Side-chain substitutions in an antibody against a MoaD/ThiS family protein

The target, a MoaD/ThiS family protein from a Peptococcaceae bacterium: MKIQVYFVCQEVVGDMKDGIYEVAEGSTIRDLFSVCEKENNIFIKDEYRRWLVFLADGKQAQWDTVLHKVNTVHIIRAAVGG

The starting antibody Fv: VH: QVQLVQSGAEVKKPGASVKVSCRASGYTFTRYFLHWVRQAPGQGLEWMGWSFPGSGSTNYTQKFQGRVTLTTDTSINTAYMELSRLRPDDTAVYYCARYIYSLFGKIEDNPWGQGTLVTVSS VL: QSVLTQPPSASGSPGQSVTISCTGTSNDDGDLDSVSWYQHHPGKAPKLMIYEVSKRLSGVPDRFSGSKSGNTASLTVSGLQAEDEADYYCNSTENGVNWVFGGGTKLTVL

Modelled complex:
């Protein structure tokens, strides 16, 4: 499945590129993010991963959310203080 | 500096709708969640939901689901909160507030609008 | 859903210190580092005082301090002054973006 990804979290992910990323059917957000890391050769420390919020076709998703019929994912910097 | 400027006070009858605007400046409007909070007389602060202007996405608390609509117009950096089927207990001051984070150092601005009084009475 | 519990009131005399607690009742893990404190005077917008547990907003006096131990965050106001009389709210995030407010604490300066 092909997913358009937008990064609104350059503070966390640096120069990861917006674009179309391909994942297997039944992939999770975690699987999609791993593809993003590999294609950009940028790997995020575990301590910073909790600072990301995911919107899958506009609905908040979690790391273990399965991407079913999802076209677009926004990856956004989470707040660390209210 | 971050600034959120809200529309003026409103008086409404029960059953009507109200639409409050929140105009943003001093930051990139599309990169931050925007929250809506209200305070009824004698009550605490009550979170209503958020919008994300970058995607048009929203999330509402269960209490407001079906009555609140949050929208944004990124061409004028403005967010809107519409509340329908108004009741007298919707009388409150309504605030917009920007989500904050500090990975880039100190926060210098209060990220809240000035508030909009909505009065619902017969 | 997460609940933040605050005492409904607190008081102290000018020059003294007062501590206001904010206790979570949900899962308490490392991402509770999102606690903020707001000062609210009637007729004004809430004012952010403390964010990320212990960081002061620019222009906030250092007599306002925040801390956390376990699932309890604390706001300490030292050297109490008459203008500190206000409502104080703690706030945290769930799932990185959803807000939870405490019920508020009315601080009286005697």
């Amino acid at each position: 499945m092909k997913i358009q990804v937008y990064f609104v979290c350059q503070e966390v992910v640096g120069d990861m590129k917006d674009g179309i990323y391909e994942v297997a059917e039944g992939s999770t957000i975690r699987d999609l993010f791993s593809v993003c890391e590999k294609e950009n050769n940028i790997f995020i420390k575990d301590e910073y991963r909790r600072w990301l919020v995911f919107l899958a076709d506009g609905k908040q998703a979690q790391w273990d959310t399965v991407l079913h019929k999802v076209n677009t994912v926004h990856i956004i910097r989470a707040a660390v203080g209210g | 500096q971050v600034q959120l400027v809200q529309s003026g006070a409103e008086v409404k009858k029960p059953g009507a709708s109200v639409k409050v605007s929140c105009r943003a400046s001093g930051y990139t409007f599309t990169r931050y969640f925007l929250h809506w909070v209200r305070q009824a007389p004698g009550q605490g602060l009550e979170w209503m939901g958020w919008s994300f202007p970058g995607s048009g996405s929203t999330n509402y608390t269960q209490k407001f689901q079906g009555r609140v609509t949050l929208t944004t117009d990124t061409s004028i950096n403005t967010a809107y909160m519409e509340l329908s089927r108004l009741r007298p207990d919707d009388t409150a001051v309504y605030y917009c507030a920007r989500y904050i984070y500090s990975l880039f150092g100190k926060i210098e601005d209060n990220p809240w609008g000035q508030g909009t009084l909505v009065t619902v009475s017969s | 859903q997460s609940v933040l519990t605050q005492p409904p009131s607190a008081s102290g005399s000018p020059g003294q210190s007062v501590t206001i607690s904010c206790t979570g009742t949900s899962n308490d893990d490392g991402d509770l580092d999102s606690v903020s404190w707001y000062q609210h005077h009637p007729g004004k917008a809430p004012k952010l005082m403390i964010y990320e547990v212990s960081k002061r907003l620019s222009g906030v006096p250092d007599r306002f301090s925040g801390s956390k131990s376990g699932n309890t965050a604390s706001l300490t106001v030292s050297g109490l002054q008459a203008e500190d009389e206000a409502d104080y709210y703690c706030n945290s995030t769930e799932n990185g973006v959803n807000w939870v407010f405490g019920g508020g604490t009315k601080l009286t300066v005697l």

The site spans target strand residues Val8, Val53, Leu55 and Ile76, helical Gln10 and Glu11, loop residues Trp51 and Gln60, and the C-terminal tail, Ala78 to Gly82. Numbering runs sequentially along each chain, without an antibody scheme. All structures and binding effects here are model predictions, which experiments might contradict. Each mutant is compared with the template, the best design so far, and its substitution is kept only if it improves on it.

Q: Light-chain glycine 96 to proline alters a CDR-L3 residue that grazes target Val53, Ala78 and Ala79. Is the mutant predicted to bind more strongly?

A: No, it appears to bind more weakly. Proline packs on target Val53, and light-chain Asn91 and Trp99 gain hydrogen bonds to target Gly82, but light-chain Ser34 loses target Val80. The loop may need glycine's flexibility.

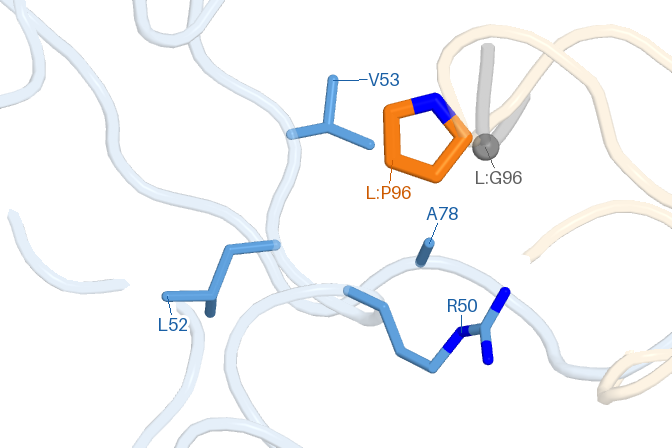
Light-chain glycine 96 (gray) to proline (orange), with target Arg50, Leu52, Val53 and Ala78 in blue. Here and below, any dashes link polar atoms that lie close in one sampled model; the discussion ignores those that don't recur across predictions.

Q: Heavy-chain Trp50, in CDR-H2, lightly touches target Leu55 and Gln60. Is changing tryptophan 50 to phenylalanine likely to hurt the interaction?

A: Yes, it is predicted to hurt badly, and no reliable complex emerges. The larger indole may fill space or brace neighbours in a way phenylalanine cannot.

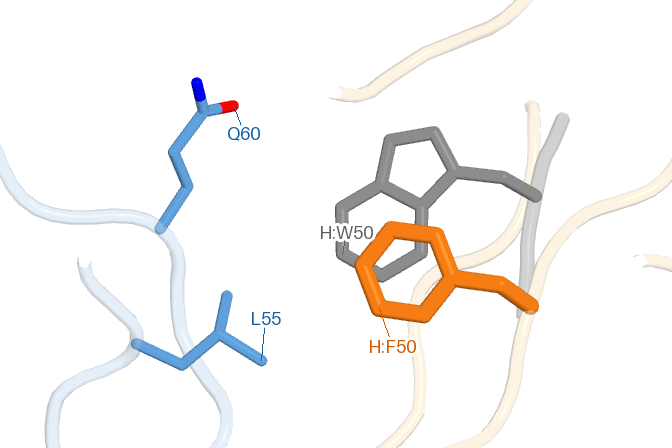
Heavy-chain tryptophan 50 to phenylalanine, with target Leu55 and Gln60.

Q: Heavy-chain Phe52, in CDR-H2, rests on target Val8, Leu55 and Ile76. State whether phenylalanine 52 to leucine is favourable or unfavourable.

A: Strongly unfavourable in the prediction, with no dependable binding pose. Leucine is hydrophobic too, but probably lacks the breadth to cover this patch.

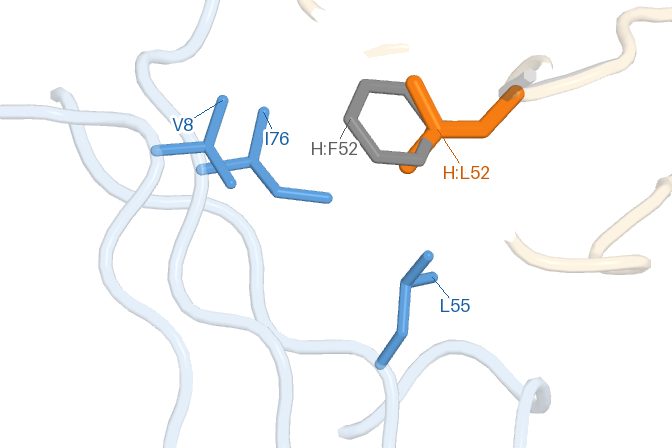
Heavy-chain phenylalanine 52 to leucine, overlaid on the template's pose, with target Val8, Leu55 and Ile76.

Q: Light-chain Asn95, in CDR-L3, makes a backbone hydrogen bond to target Gln60. Up, down or flat: binding after asparagine 95 to tyrosine?

A: Predicted binding is up, and this mutant becomes the template. Tyrosine packs on target Gln62 in place of that bond, and light-chain Ser36 gains contact with target Gly81. The ring plausibly offers glutamine a broad surface to lie against.

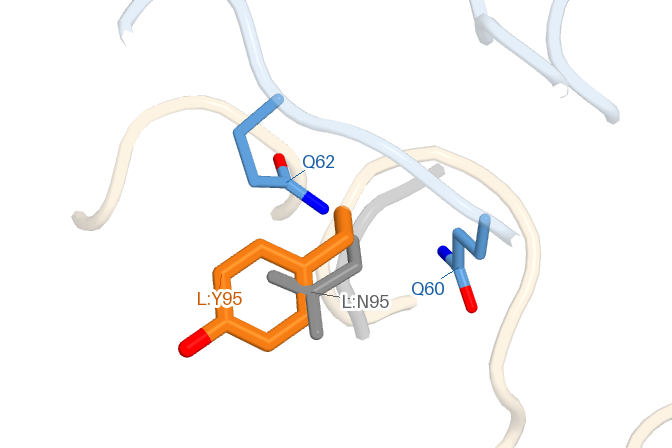
Light-chain asparagine 95 to tyrosine, with target Gln60 and Gln62.

Q: Heavy-chain phenylalanine 52 to valine also replaces the ring on target Val8, Leu55 and Ile76. Is stronger binding predicted?

A: No, it appears far weaker, and the pose is uncertain. Valine is shorter than leucine, so both results suggest that the patch needs a large, flat cover.

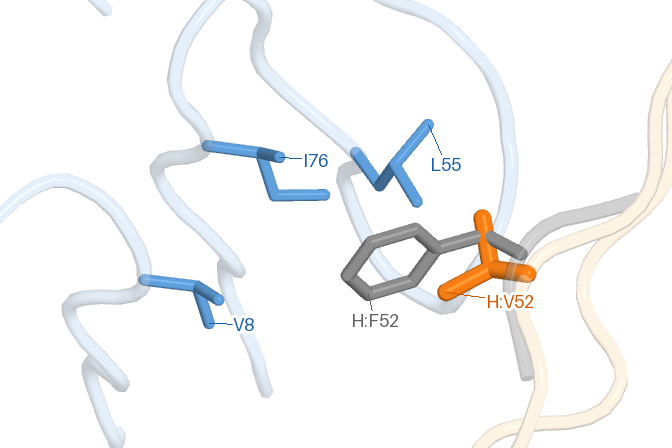
Heavy-chain phenylalanine 52 to valine, overlaid on the template's pose, with target Val8, Leu55 and Ile76.

Q: Heavy-chain Tyr99, in CDR-H3, lies along target Ala79 to Gly82 and hydrogen-bonds to the Val80 backbone. Would tyrosine 99 to aspartate hurt the interaction?

A: Yes, a large loss is predicted, and the model cannot place the antibody with confidence. Burying a negative charge against this tail, whose side chains cannot compensate it, is probably costly.

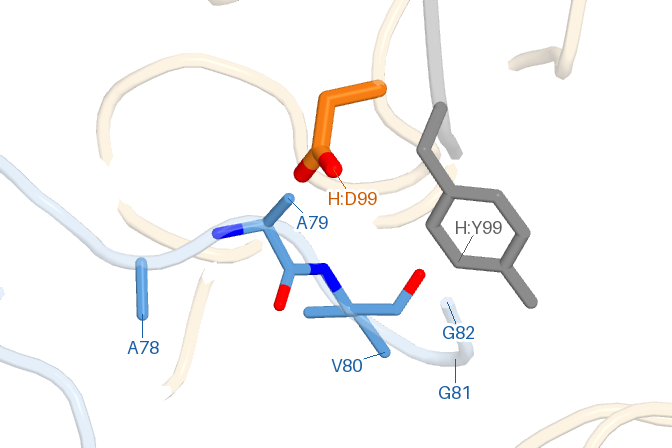
Heavy-chain tyrosine 99 to aspartate, overlaid on the template's pose, with target Ala78 to Gly82.

Q: Heavy-chain Leu103, in CDR-H3, packs against target Trp51. Is leucine 103 to proline favourable or unfavourable?

A: Favourable, by prediction, and the template now carries Pro103 alongside light-chain Tyr95. Proline makes no lasting target contact, so contacts do not explain the gain. It may steady the loop in a useful shape.

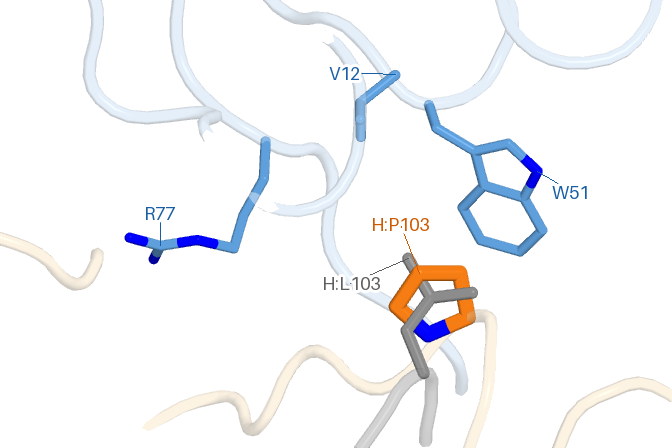
Heavy-chain leucine 103 to proline, with target Val12, Trp51 and Arg77.

Q: Heavy-chain Tyr32, in CDR-H1, has no stable contact with the target. Does tyrosine 32 to histidine send binding up, down or nowhere?

A: Sharply down in the model. Histidine makes no stable contact either, yet heavy-chain Trp50 and light-chain Asn98 lose target Gln60, and heavy-chain Ser55 loses target His74. Tyrosine probably supports the binding loops from within.

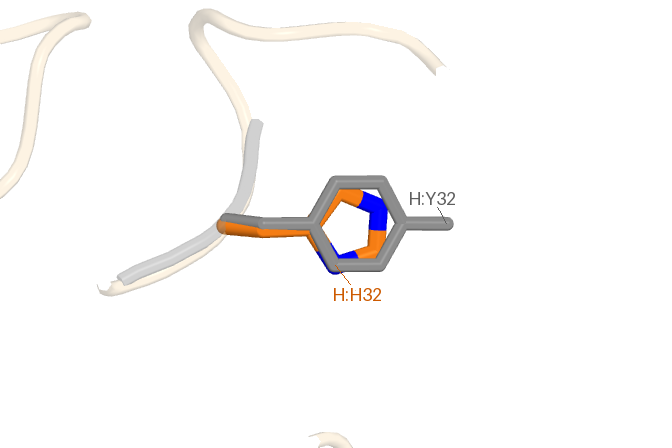
Heavy-chain tyrosine 32 to histidine, with the template overlaid on the mutant's pose and no target residue near enough to draw.

Q: Light-chain Thr93, in CDR-L3, brushes target Gly81. Is the threonine 93 to valine mutant predicted to bind more strongly?

A: No, it appears comparable, so the template stands. Valine packs on target Ala79, while light-chain Trp99 loses its hydrogen bond to target Gly82. The two side chains are similar in shape, which may matter more here than the hydroxyl.

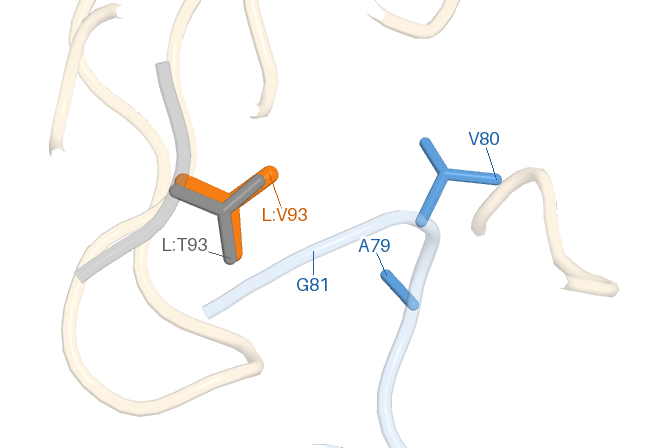
Light-chain threonine 93 to valine, with target Ala79, Val80 and Gly81.

Q: In the current template, heavy-chain Trp50 packs on target Leu55 and Gln60. Is tryptophan 50 to methionine likely to do harm?

A: Yes, predicted binding falls steeply, with no trustworthy pose. Neither a flexible chain nor a smaller ring replaces tryptophan, suggesting that its full size and shape matter.

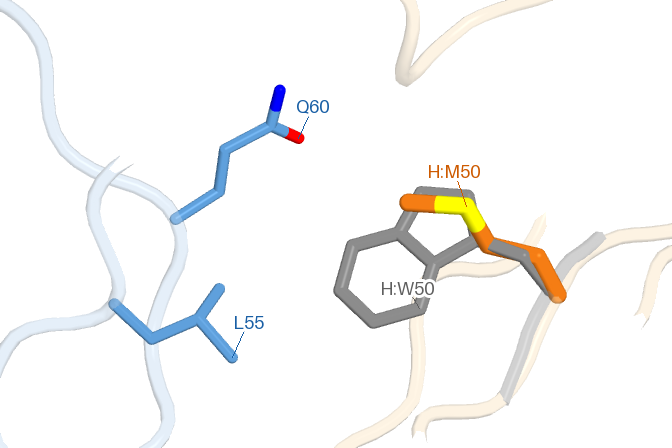
Heavy-chain tryptophan 50 to methionine, overlaid on the template's pose, with target Leu55 and Gln60.

Q: Light-chain Glu52, in CDR-L2, sits against target Val80. State whether glutamate 52 to leucine is favourable or unfavourable.

A: Neither; it looks neutral in the model and is not kept. Leucine packs on target Trp51 and Val80, and heavy-chain Ile100 gains a backbone hydrogen bond with that valine. The charge seems dispensable if packing remains.

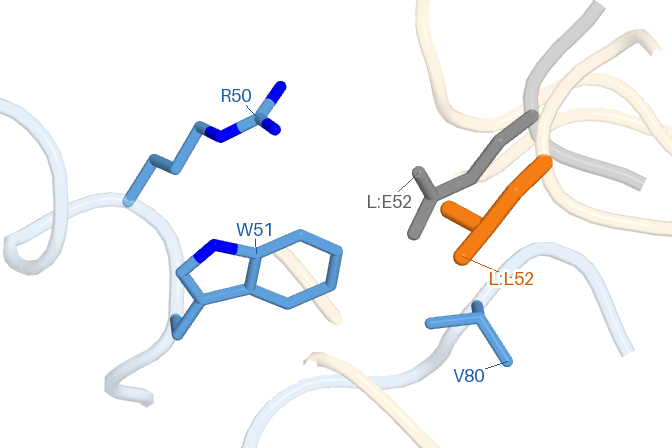
Light-chain glutamate 52 to leucine, with target Arg50, Trp51 and Val80.

Q: Light-chain glutamate 52 to threonine changes the same neighbour of target Val80. Is binding up, down or flat?

A: Down, according to the prediction. Threonine only skims target Val80, and light-chain Trp99 loses its hydrogen bond to target Gly82. Glutamate and leucine both extend farther, so reach is the likely requirement.

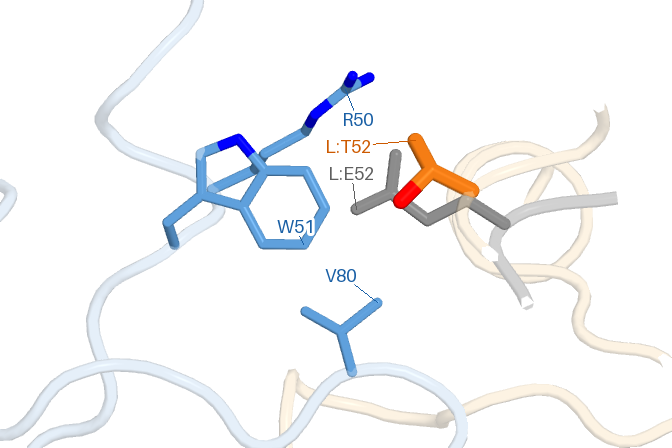
Light-chain glutamate 52 to threonine, with target Arg50, Trp51 and Val80.

Q: Heavy-chain tyrosine 32 to proline replaces the CDR-H1 ring that lacks steady target contacts. Is the mutant predicted to bind more strongly?

A: No, it appears to bind much more weakly, and no convincing pose is found. As with histidine, tyrosine's structural support is presumably lost, and proline may also distort the backbone.

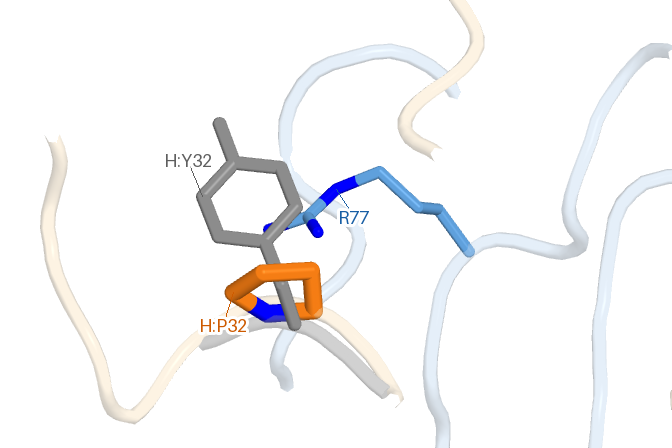
Heavy-chain tyrosine 32 to proline, overlaid on the template's pose, with target Arg77.

Q: Heavy-chain Tyr101, in CDR-H3, covers target Arg77, Ala78 and Ala79. Is tyrosine 101 to arginine likely to hurt the interaction?

A: Yes, it is expected to hurt. The new arginine packs only on target Arg77. Losing both alanine contacts and bringing like charges together are plausible causes.

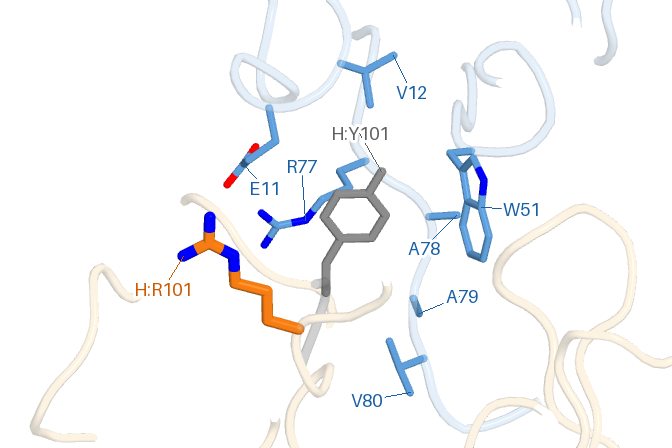
Heavy-chain tyrosine 101 to arginine, with target residues including Arg77, Ala78 and Ala79.

Q: Heavy-chain Ser102, in CDR-H3, makes glancing contact with target Val80. Is serine 102 to tyrosine favourable or unfavourable?

A: Neither; predicted binding is about the same, and serine stays. The ring finds no steady partner on the target, so its bulk seems tolerated but unused.

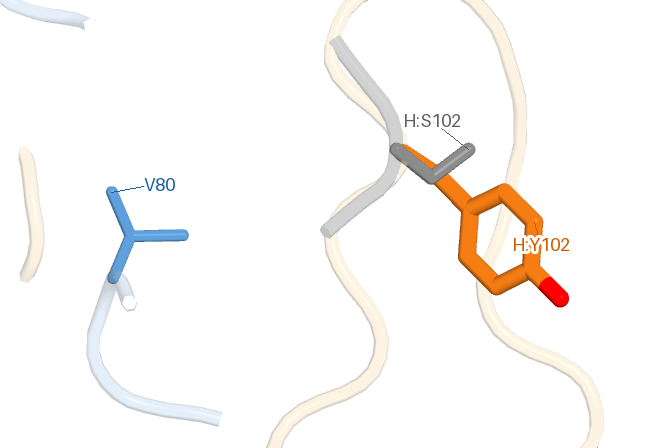
Heavy-chain serine 102 to tyrosine, with target Val80.

Q: Light-chain Asn98, in CDR-L3, hydrogen-bonds to target Gln60. Up, down or flat: binding after asparagine 98 to glutamine?

A: Predicted binding is far down. Glutamine holds no steady contact, heavy-chain Trp50 loses target Gln60, and light-chain Tyr95 loses target Gln62. One extra methylene probably misplaces the amide and unsettles the neighbouring contacts.

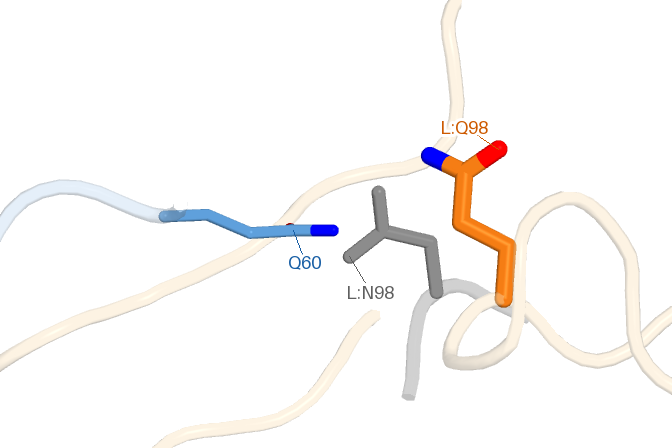
Light-chain asparagine 98 to glutamine, with target Gln60.

Q: Light-chain threonine 93 to lysine replaces the residue that brushes target Gly81. Is stronger binding predicted?

A: No, it appears far weaker. Lysine only grazes target Ala79 and Gly81, heavy-chain Trp50 and light-chain Asn98 lose target Gln60, and heavy-chain Tyr101 loses target Arg77. Since valine is tolerated, length or charge is the likely problem.

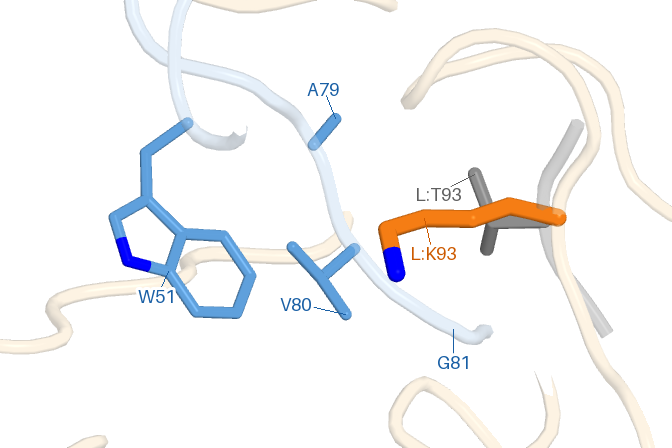
Light-chain threonine 93 to lysine, with target Trp51, Ala79, Val80 and Gly81.

Q: Heavy-chain Tyr99 now packs on target Ala79 and Gly82 and hydrogen-bonds to the Gly82 backbone. Would tyrosine 99 to proline hurt the interaction?

A: No, it is predicted to help greatly, and it joins the template. Proline keeps the target Ala79 contact. Heavy-chain Ile100 now packs on target Val80 and forms backbone-to-backbone hydrogen bonds with Val80 and Gly81, although light-chain Trp99 loses its bond to target Gly82. Aspartate also removes the aromatic ring, so making room is probably not enough: proline may set the backbone for pairing without burying a charge.

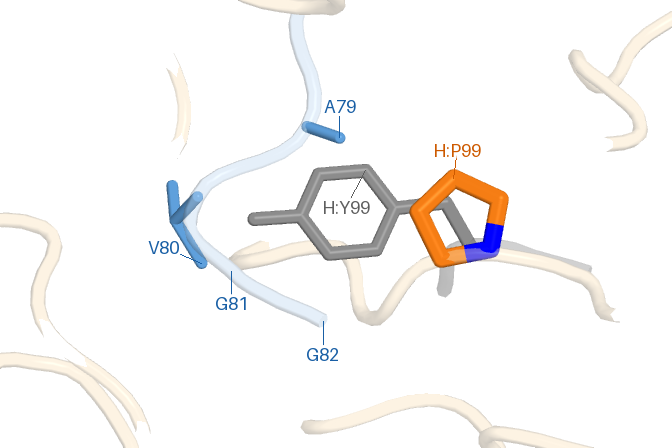
Heavy-chain tyrosine 99 to proline, with target Ala79, Val80, Gly81 and Gly82.

The best design overall combines light-chain Tyr95 with heavy-chain Pro99 and Pro103. It is predicted to bind far better than the starting antibody, with a confidently modelled interface.

Its sequence: VH: QVQLVQSGAEVKKPGASVKVSCRASGYTFTRYFLHWVRQAPGQGLEWMGWSFPGSGSTNYTQKFQGRVTLTTDTSINTAYMELSRLRPDDTAVYYCARPIYSPFGKIEDNPWGQGTLVTVSS VL: QSVLTQPPSASGSPGQSVTISCTGTSNDDGDLDSVSWYQHHPGKAPKLMIYEVSKRLSGVPDRFSGSKSGNTASLTVSGLQAEDEADYYCNSTEYGVNWVFGGGTKLTVL

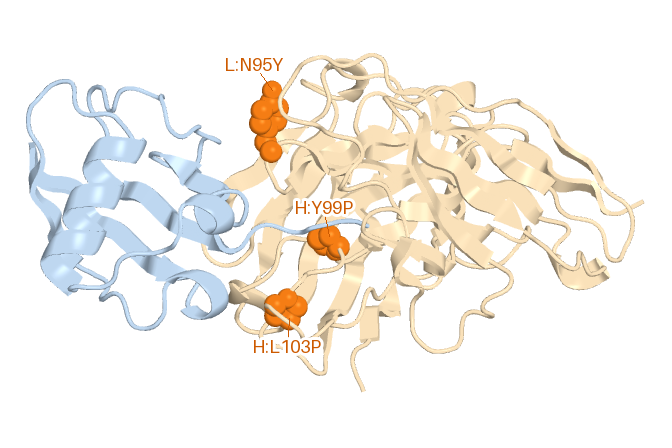
The final complex, with the target pale blue, the antibody pale orange and the substituted side chains as orange spheres.

Against this target, the predictions favour large aromatics over the hydrophobic strand surface: heavy-chain Phe52 on target Val8, Leu55 and Ile76, and heavy-chain Trp50 on target Leu55 and Gln60. At target Gln60 and Gln62, they favour the short amide of light-chain Asn98 and the ring of light-chain Tyr95.

For the target's tail, they favour backbone pairing through heavy-chain Ile100, prolines at heavy-chain 99 and 103, and tyrosine at heavy-chain 101. Nearby, light-chain 93 suits a small uncharged residue, and light-chain 52 needs enough length to reach target Val80. The final model also has heavy-chain Phe104 against target Val12, Tyr48 and Trp51, and salt bridges from heavy-chain Arg31 and Glu108 to target Glu11 and Arg77 respectively, though no mutant tests these.

The predictions argue against shrinking heavy-chain Trp50 or Phe52, lengthening light-chain Asn98, putting proline at light-chain 96, or adding charge beside the tail at heavy-chain 99, heavy-chain 101 or light-chain 93. They also favour keeping heavy-chain Tyr32, which appears to matter without holding the target itself.